Researcher: The target is the Rieske iron-sulfur subunit of an actinomycete cytochrome bc1 complex, and the binder is an antibody Fv, numbered sequentially along each chain.

Target: MTTTRRQVMAVAAAGAAVPLAACGGSTEQVDSSQPVRIPVADVPEGGGLVMDGVVVTQPSAGEYKAFDARCPHQGCTVSEVTTRAIICPCHGSEFDPQSGDMTQGPATEGLDERTVTVEDDDVVVSRE

Starting design: VH: QVQLQESGPGLVKPSETLSLTCTVSGGSLSNSEWSWIRQPPGKGLEWIGYIFHNRITKYNPSLKSRVTISVDTAKNQFSLNLNSVTAADTAVYYCARLNREWDDESGKQYEIAVWGQGTPVTVSS VL: DIVMTQSPLSLPVTPGEPASMSCRSSQSLLISNGNSFLDWYLQKPGQSPQLLIYLGSNRASGVSDRFSGSGSGTNFTLKISRVEAEDVGVYYCMQTYSNPYTFGPGTKVDIK

Predicted starting complex, target first:
Amino acid sequence: MTTTRRQVMAVAAAGAAVPLAACGGSTEQVDSSQPVRIPVADVPEGGGLVMDGVVVTQPSAGEYKAFDARCPHQGCTVSEVTTRAIICPCHGSEFDPQSGDMTQGPATEGLDERTVTVEDDDVVVSRE
Amino acid sequence: QVQLQESGPGLVKPSETLSLTCTVSGGSLSNSEWSWIRQPPGKGLEWIGYIFHNRITKYNPSLKSRVTISVDTAKNQFSLNLNSVTAADTAVYYCARLNREWDDESGKQYEIAVWGQGTPVTVSS
Amino acid sequence: DIVMTQSPLSLPVTPGEPASMSCRSSQSLLISNGNSFLDWYLQKPGQSPQLLIYLGSNRASGVSDRFSGSGSGTNFTLKISRVEAEDVGVYYCMQTYSNPYTFGPGTKVDIK
């Protein structure tokens, strides 16, 4: 095994350097590769917030969880978080705010978990 | 169809553990809220909690420190343990299957609620 | 906890006439798809509770069309279009919006 995965990623990073100064930068650029940042104050205890394709929950004080907001049934975006459930409004699938596991169909799978950390009074959620 | 029957001792001494079992017949322990609810004599209903699919438990915060709900899939049963009982825990205890499902033909959710007949429990010396 | 209140607590009725009772929650039970997480149960004397109405206004399977539920958010009404002797019992509203699930204190329906 002569080449590590890191070497392959470095090659991909070199390819990303193709956008030289000739690429017109725009202040309108949205960097969807960046983590989603949500102020801690915006995530209610016993509830949550859906933003930018993620759902963030605070099932107990200071404990944050995050998931992909896309319902696995037919791709609807979840809309609400209660102390009981993350709720998909389309067909009524529900998911546990702590684990993301399915707690009511028609979805048969849970929400994909996302990494979440607290930085500088923000909840920071990876998109993977 | 699905039927539920509570079983367990009708008399429990103070400070001991109340243990009840709900036997499910006419179906398996499926994806549902397998629930316990109680009703003190002459009073209203109090939700105790549920277990969903052998994994996720939710408990009334007023009882959370004393309650455990568990499943025995092999026996098609789920159970309630309530520790450190007092006279205030005297009630009829119900098990129930609570579920909301999606009906493709109507395009709507519907609910199923199946209750056991209840079992009276007295906490007394 | 979501506090559920019911009015009246005692409701004497006459067979053949309509009856109405109300339920109020301390916070909204409404979600964005228009459903309110409010159920109505009847507990007949000596029996287990039975589901009458779910999600605010839907009759459960096998429930007479004499029963109807209405309301949304925080205020809900159960109506019986023509009371029958078998309707005697205690009617409870229950919220399943958030844990813990909570019941109202009940409306006891008796024949006059």

How does it sit?

Modeller: Every structure and outcome here is computed, not measured. The light chain covers the target from S79 to P89, with CDR-L3 hydrogen bonding to T82, T83 and R84. Heavy R55, K58 and R100 form salt bridges with target D101, D96 and E94 respectively, while heavy W102 rests against target H91 and P106. Each round is compared with the parent, the best design so far.

Researcher: Does heavy I56V + light S98F compromise predicted binding?

Modeller: Yes, severely. Heavy I56 in CDR-H2 lies against target D96, and valine is a carbon shorter. Light S98 only grazes target T82 to R84, where a phenyl ring might crowd CDR-L3. The variant has no reliable pose, so neither explanation can be checked.

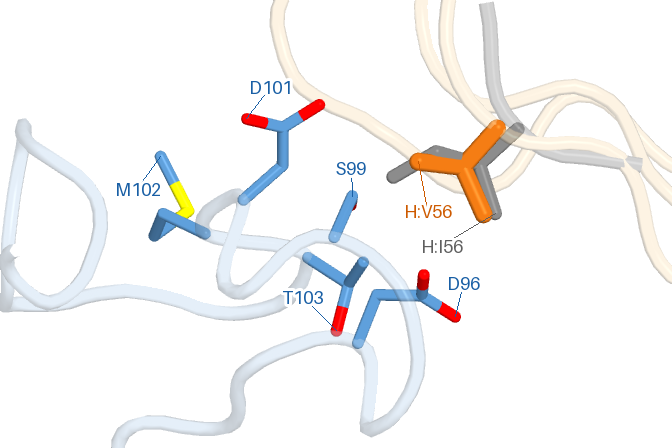
Heavy I56V near target D96, D101 and T103, with the old side chain gray, the new one orange and target residues blue. The close-ups each come from a single predicted structure, whose polar contacts are dashed; some don't hold up in repeat predictions, and the text doesn't count them.

Researcher: Is heavy K58V + light Y97S likely to harm binding?

Modeller: Yes, likely very harmful, and no dependable pose emerges. Valine cannot make heavy K58's salt bridge to target D96. Serine could keep light Y97's backbone hydrogen bonds, but lacks the ring that covers target T82. Either loss could matter.

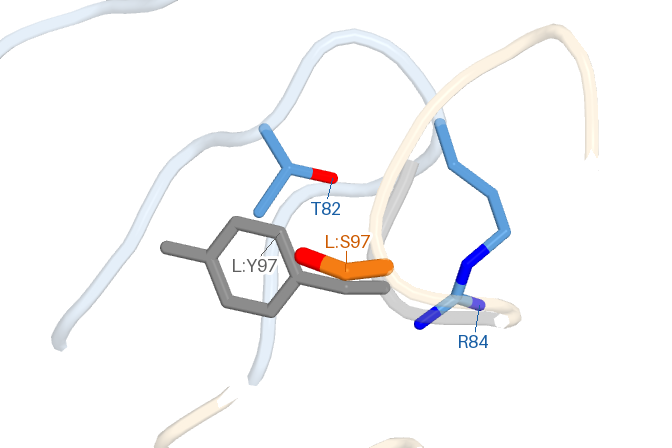
Light Y97S, overlaid on the parent's pose, with target T82 and R84.

Researcher: Is heavy F52Q + heavy W102Q bad news for binding?

Modeller: Yes, predicted binding suffers badly, and the placement becomes uncertain. Heavy F52 sits against target M102 and T103, and heavy W102 in CDR-H3 against H91 and P106. Flexible, polar glutamines probably replace those flat surfaces poorly, though their effects cannot be separated.

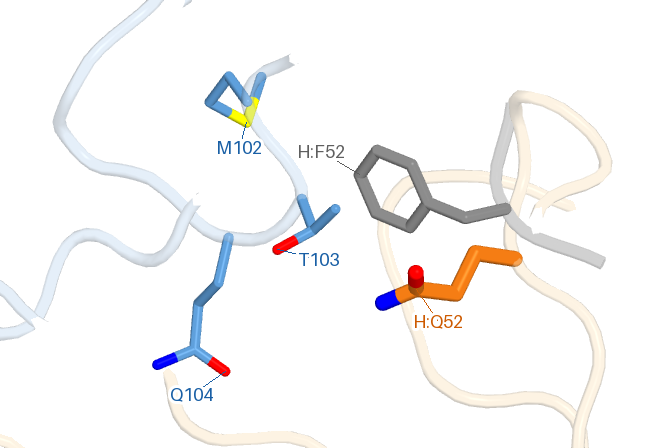
Heavy F52Q beside target M102, T103 and Q104.

Researcher: Does heavy R100K + light F37V + light Y101F leave the target bound more firmly?

Modeller: No, far less firmly in the prediction, with no trustworthy pose. Lysine keeps heavy R100's charge but loses the broad guanidinium group that pairs with target E94. Light F37 gives up its ring against target R84 and I87, and light Y101 its hydroxyl near R84. Modest-looking edits may add up.

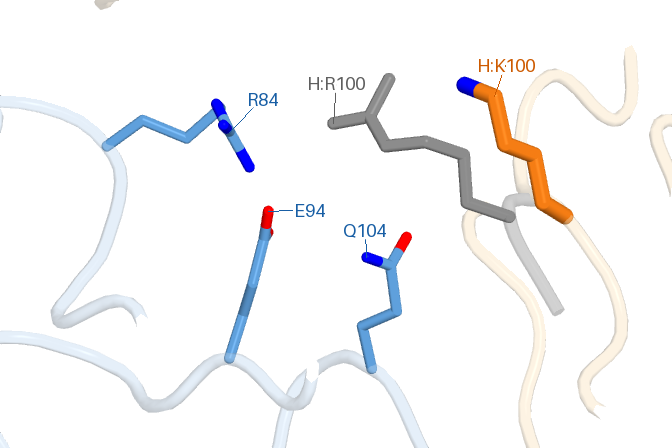
Heavy R100K, overlaid on the parent's pose, with target R84, E94 and Q104.

Researcher: Does heavy K58R + light I31L + light N99D sacrifice binding strength?

Modeller: No, predicted strength improves, and this becomes the parent. Heavy R58 keeps the salt bridge to target D96 and also reaches R84, lying against it and hydrogen bonding to its backbone. Light L31 still covers target E80 and I87. Light D99 retains its contacts with target T83 and R84, and its negative charge may suit that arginine. Light F37 eases away from R84. The longer reach at heavy 58 is a plausible benefit, but no edit is isolated.

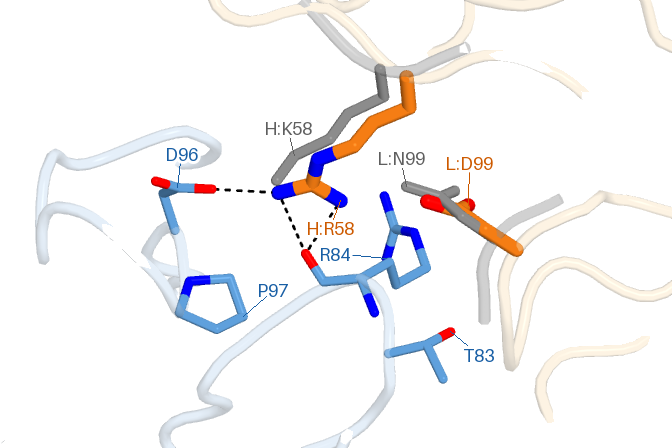
Heavy K58R and light N99D with target T83, R84, D96 and P97.

Researcher: Would heavy E105D + heavy Q109L + light F37R bind any differently from that parent?

Modeller: Yes, more weakly by prediction. Heavy 105 has no lasting contact either way, and heavy 109 stays marginal. Light R37 gains a salt bridge to target E94 but sits near the positive R84. Meanwhile heavy R100 loses its own bridge to E94 and its hydrogen bond to Q104. The new arginine seems to compete for an acid that already has a partner.

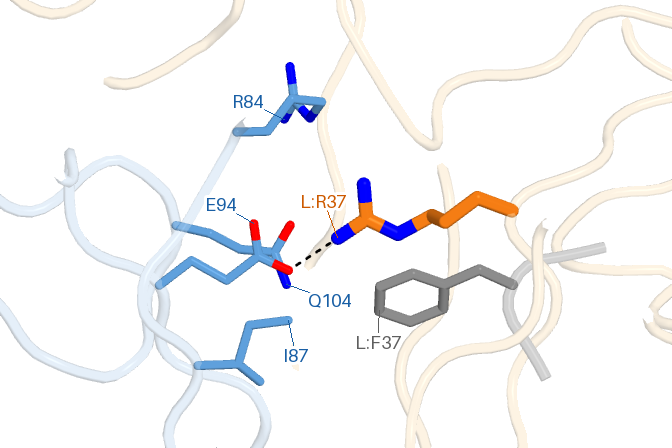
Light F37R among target R84, I87, E94 and Q104.

Researcher: Does heavy E33M + heavy W102Y + light D99T compromise binding?

Modeller: Yes, the predicted loss is large, and no pose is convincing. Heavy E33 and light D99 both lie near target R84, so the edits strip negative charge from around it. Tyrosine also offers target H91 and P106 a smaller ring than tryptophan does. Any of these could contribute.

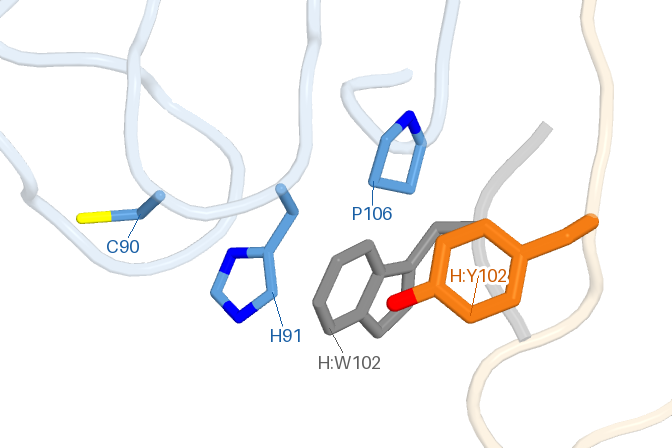
Heavy W102Y, overlaid on the parent's pose, with target C90, H91 and P106.

Researcher: Is heavy N54Y + heavy I56S + light S32D likely to be harmful?

Modeller: Yes, likely very harmful, without a reliable pose. Heavy N54 makes no consistent contact and heavy I56 now only brushes the target, so their contacts explain little. Light S32 in CDR-L1 hydrogen bonds to target S79 and E80, and an aspartate there could be repelled by E80.

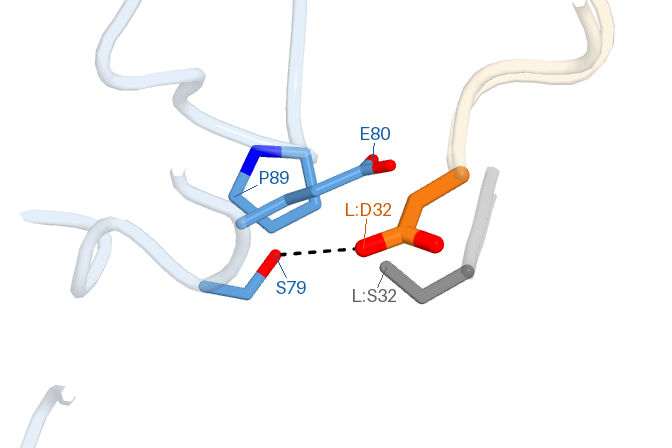
Light S32D near target S79, E80 and P89.

Researcher: What about heavy E33Q + heavy N54Y + heavy R100Q: bad news?

Modeller: Yes, modelled binding falls sharply, and the placement is unresolved. Glutamine at heavy 100 cannot form the salt bridge to target E94, while at heavy 33 it removes an acid near target R84. The lost bridge is a natural suspect, but the bulky heavy Y54 also appears in the previous round.

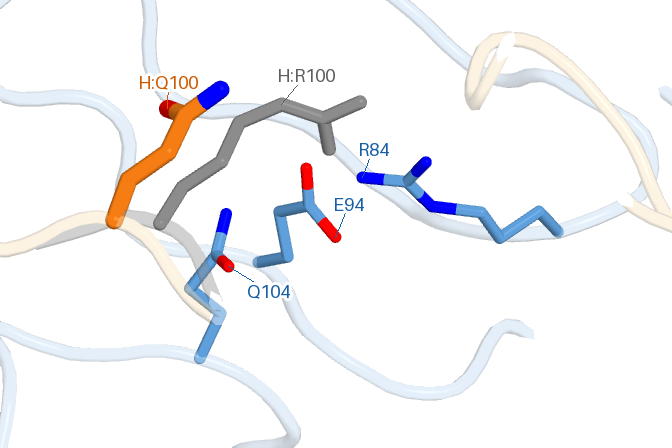
Heavy R100Q with target R84, E94 and Q104.

Researcher: Is the target held more firmly with heavy N31D + light L31I + light F37S?

Modeller: No, it is predicted to be held far less firmly, with no credible pose. Heavy N31 only skims target M102, and light I31 restores a starting residue that fitted against E80 and I87. Serine at light 37 may leave a gap beside target R84 and I87, although the ring's contact is faint in this parent.

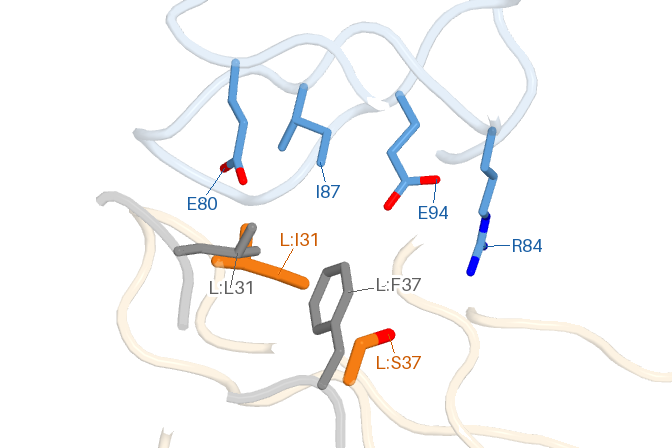
Light L31I and light F37S with target E80, R84, I87 and E94.

Researcher: Does heavy R55G + heavy T57P sacrifice strength?

Modeller: Yes, a great deal of predicted strength. Neither CDR-H2 position holds a steady contact before or after, since heavy R55's starting salt bridge is already absent in this parent. However, heavy R58 stops packing against target R84, and heavy E33 sits near the like-charged E94. Glycine loosens a backbone and proline constrains it, so an altered loop shape may be responsible.

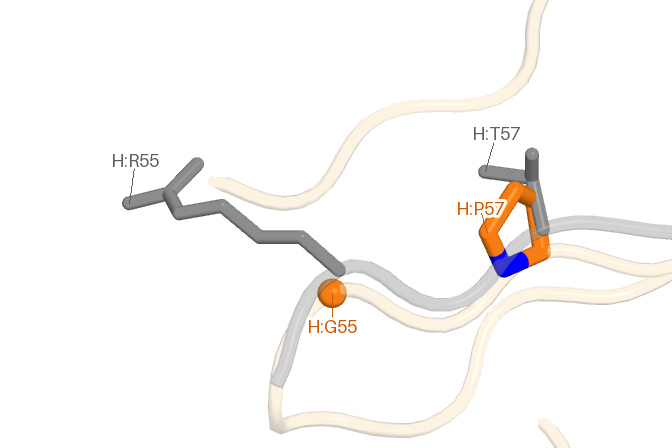
Heavy R55G and heavy T57P, with no target residue close enough to draw.

Researcher: Would heavy F52H + heavy R55G bind any differently?

Modeller: Yes, more strongly in the prediction, so both edits carry forward into a new parent. Histidine keeps a flat ring against target T103, and heavy G55 stays out of contact. Heavy N54 gains a hydrogen bond to the backbone of target M102, and heavy R58 shifts its hydrogen bond from the backbone of R84 to that of T83. Light S32 loses its bond to target E80, and heavy E33 again approaches E94. CDR-H2 may simply settle better. Since glycine is tolerated here, proline looks the likelier problem in the previous round.

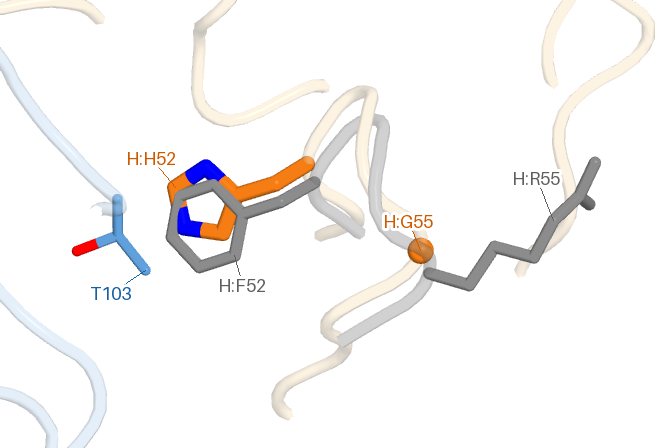
Heavy F52H and heavy R55G, with target T103.

Researcher: Does heavy Y50Q + heavy R100N + light L30Y compromise binding relative to this parent?

Modeller: Yes, predicted binding drops steeply, leaving no dependable pose. Heavy Y50 and light L30 just graze target R84 and E80 respectively. Asparagine at heavy 100 is too short and uncharged to reproduce the bridge to target E94. Lysine, glutamine and asparagine all fare badly there, though always alongside other edits.

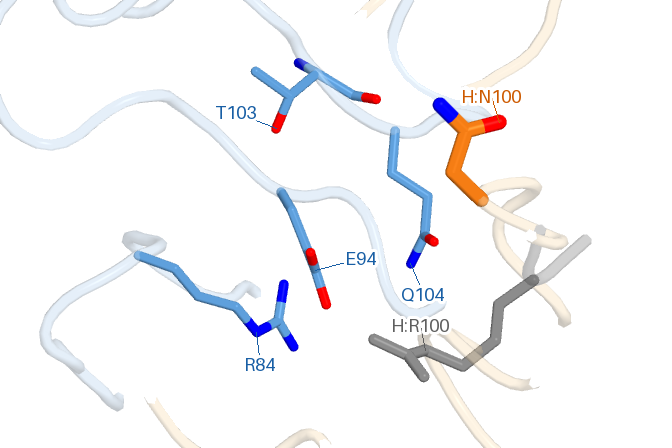
Heavy R100N, overlaid on the parent's pose, with target R84, E94, T103 and Q104.

Researcher: Is heavy N31S + light S32D + light F37L likely to hurt?

Modeller: Yes, likely a lot, and the pose shifts. Light D32 keeps the hydrogen bond to target S79 and gains a backbone bond to E80, but brings negative charge beside that glutamate. Light L37 loses the ring's contact with target I87, heavy S31 loses its faint contacts, and light D99 drops a hydrogen bond to T83. Repulsion and poorer packing may outweigh the new bond.

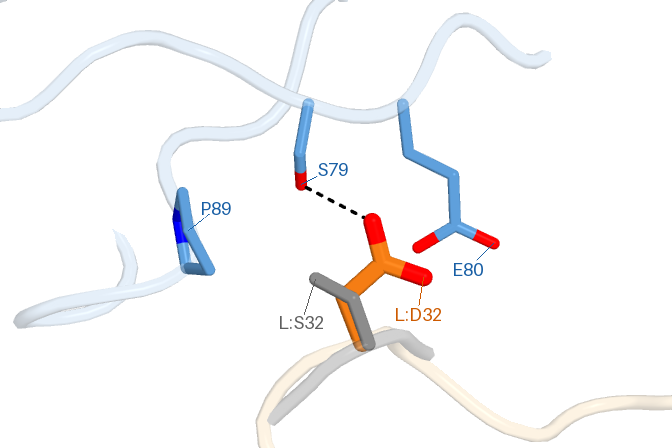
Light S32D beside target S79, E80 and P89.

Researcher: Is light L31V + light N33Q + light Y101F bad news?

Modeller: Yes, predicted binding suffers. The shorter light V31 hardly reaches target E80 and I87. Light Q33 still lies against target P89 but loses the hydrogen bond to its backbone, while light F101 keeps its contact with R84. Elsewhere, light F37 leaves I87 and light T96 loses its bond to R84, though light S32 regains one to E80. Side-chain length in CDR-L1 appears to matter.

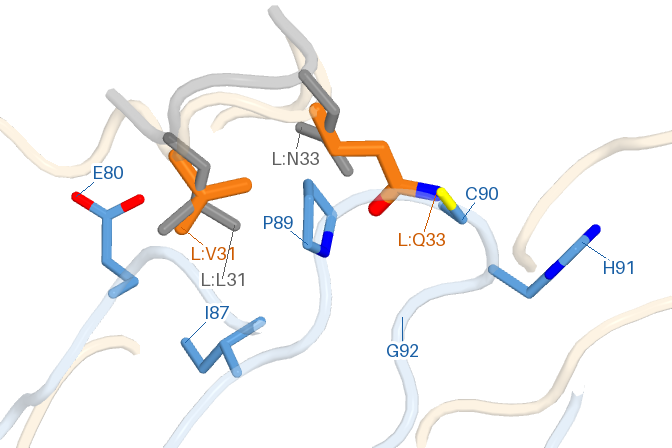
Light N33Q and light L31V with target E80, I87 and P89.

Researcher: Does heavy Q109L + light F37R hold the target more firmly?

Modeller: No, far less firmly by prediction. Heavy L109 remains peripheral. Light R37 trades packing against target I87 for a salt bridge to E94, again close to R84. Light N33, T96 and Y97 lose hydrogen bonds to target P89, R84 and T82 respectively. The arginine probably unsettles the light chain's fit, although it never appears without heavy Q109L.

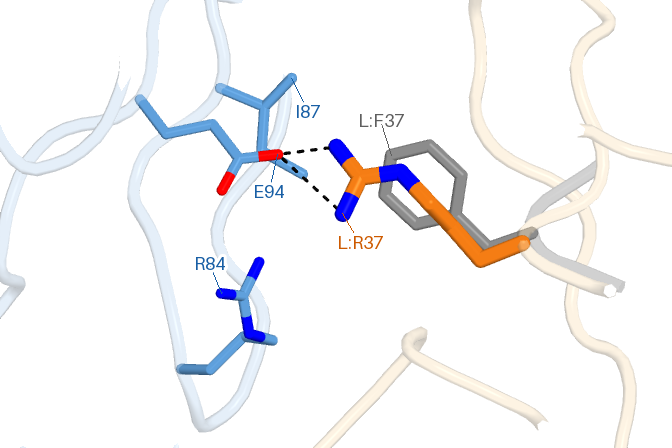
Light F37R with target R84, I87 and E94.

Researcher: Which design comes out best overall?

Modeller: The one carrying heavy F52H + heavy R55G + heavy K58R + light I31L + light N99D. It is predicted to bind better than the start, with moderate confidence in the interface.

Final design: VH: QVQLQESGPGLVKPSETLSLTCTVSGGSLSNSEWSWIRQPPGKGLEWIGYIHHNGITRYNPSLKSRVTISVDTAKNQFSLNLNSVTAADTAVYYCARLNREWDDESGKQYEIAVWGQGTPVTVSS VL: DIVMTQSPLSLPVTPGEPASMSCRSSQSLLLSNGNSFLDWYLQKPGQSPQLLIYLGSNRASGVSDRFSGSGSGTNFTLKISRVEAEDVGVYYCMQTYSDPYTFGPGTKVDIK

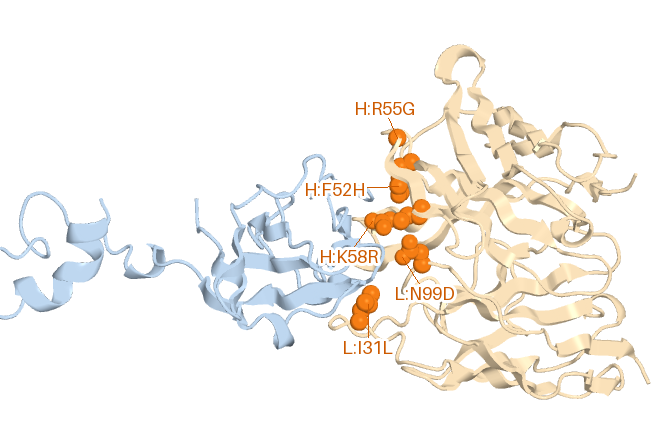
The final complex, with the target pale blue, the binder pale orange and side chains that differ from the start as orange spheres.

Researcher: What does this target want from a binder?

Modeller: The predictions favor surrounding target R84 with the acids heavy E33 and light D99, the ring of light Y101, and backbone hydrogen bonds from light T96 and Y97. Arginines at heavy 58 and 100 pair with target D96 and E94.

They also favor rings: heavy H52 on target T103, heavy W102 on H91 and P106, light Y97 on T82, and light F37 beside L31 on I87. Small, neutral hydrogen bonders suit the edges, with light S32 at target S79, light N33 at P89 and heavy N54 at M102.

They disfavor an arginine at light 37, an acid facing target E80, proline at heavy 57, and shrinking the nonpolar side chains over I87. Because the edits come in groups, these preferences remain inferences, and a new salt bridge is worth weighing against the contacts lost around it.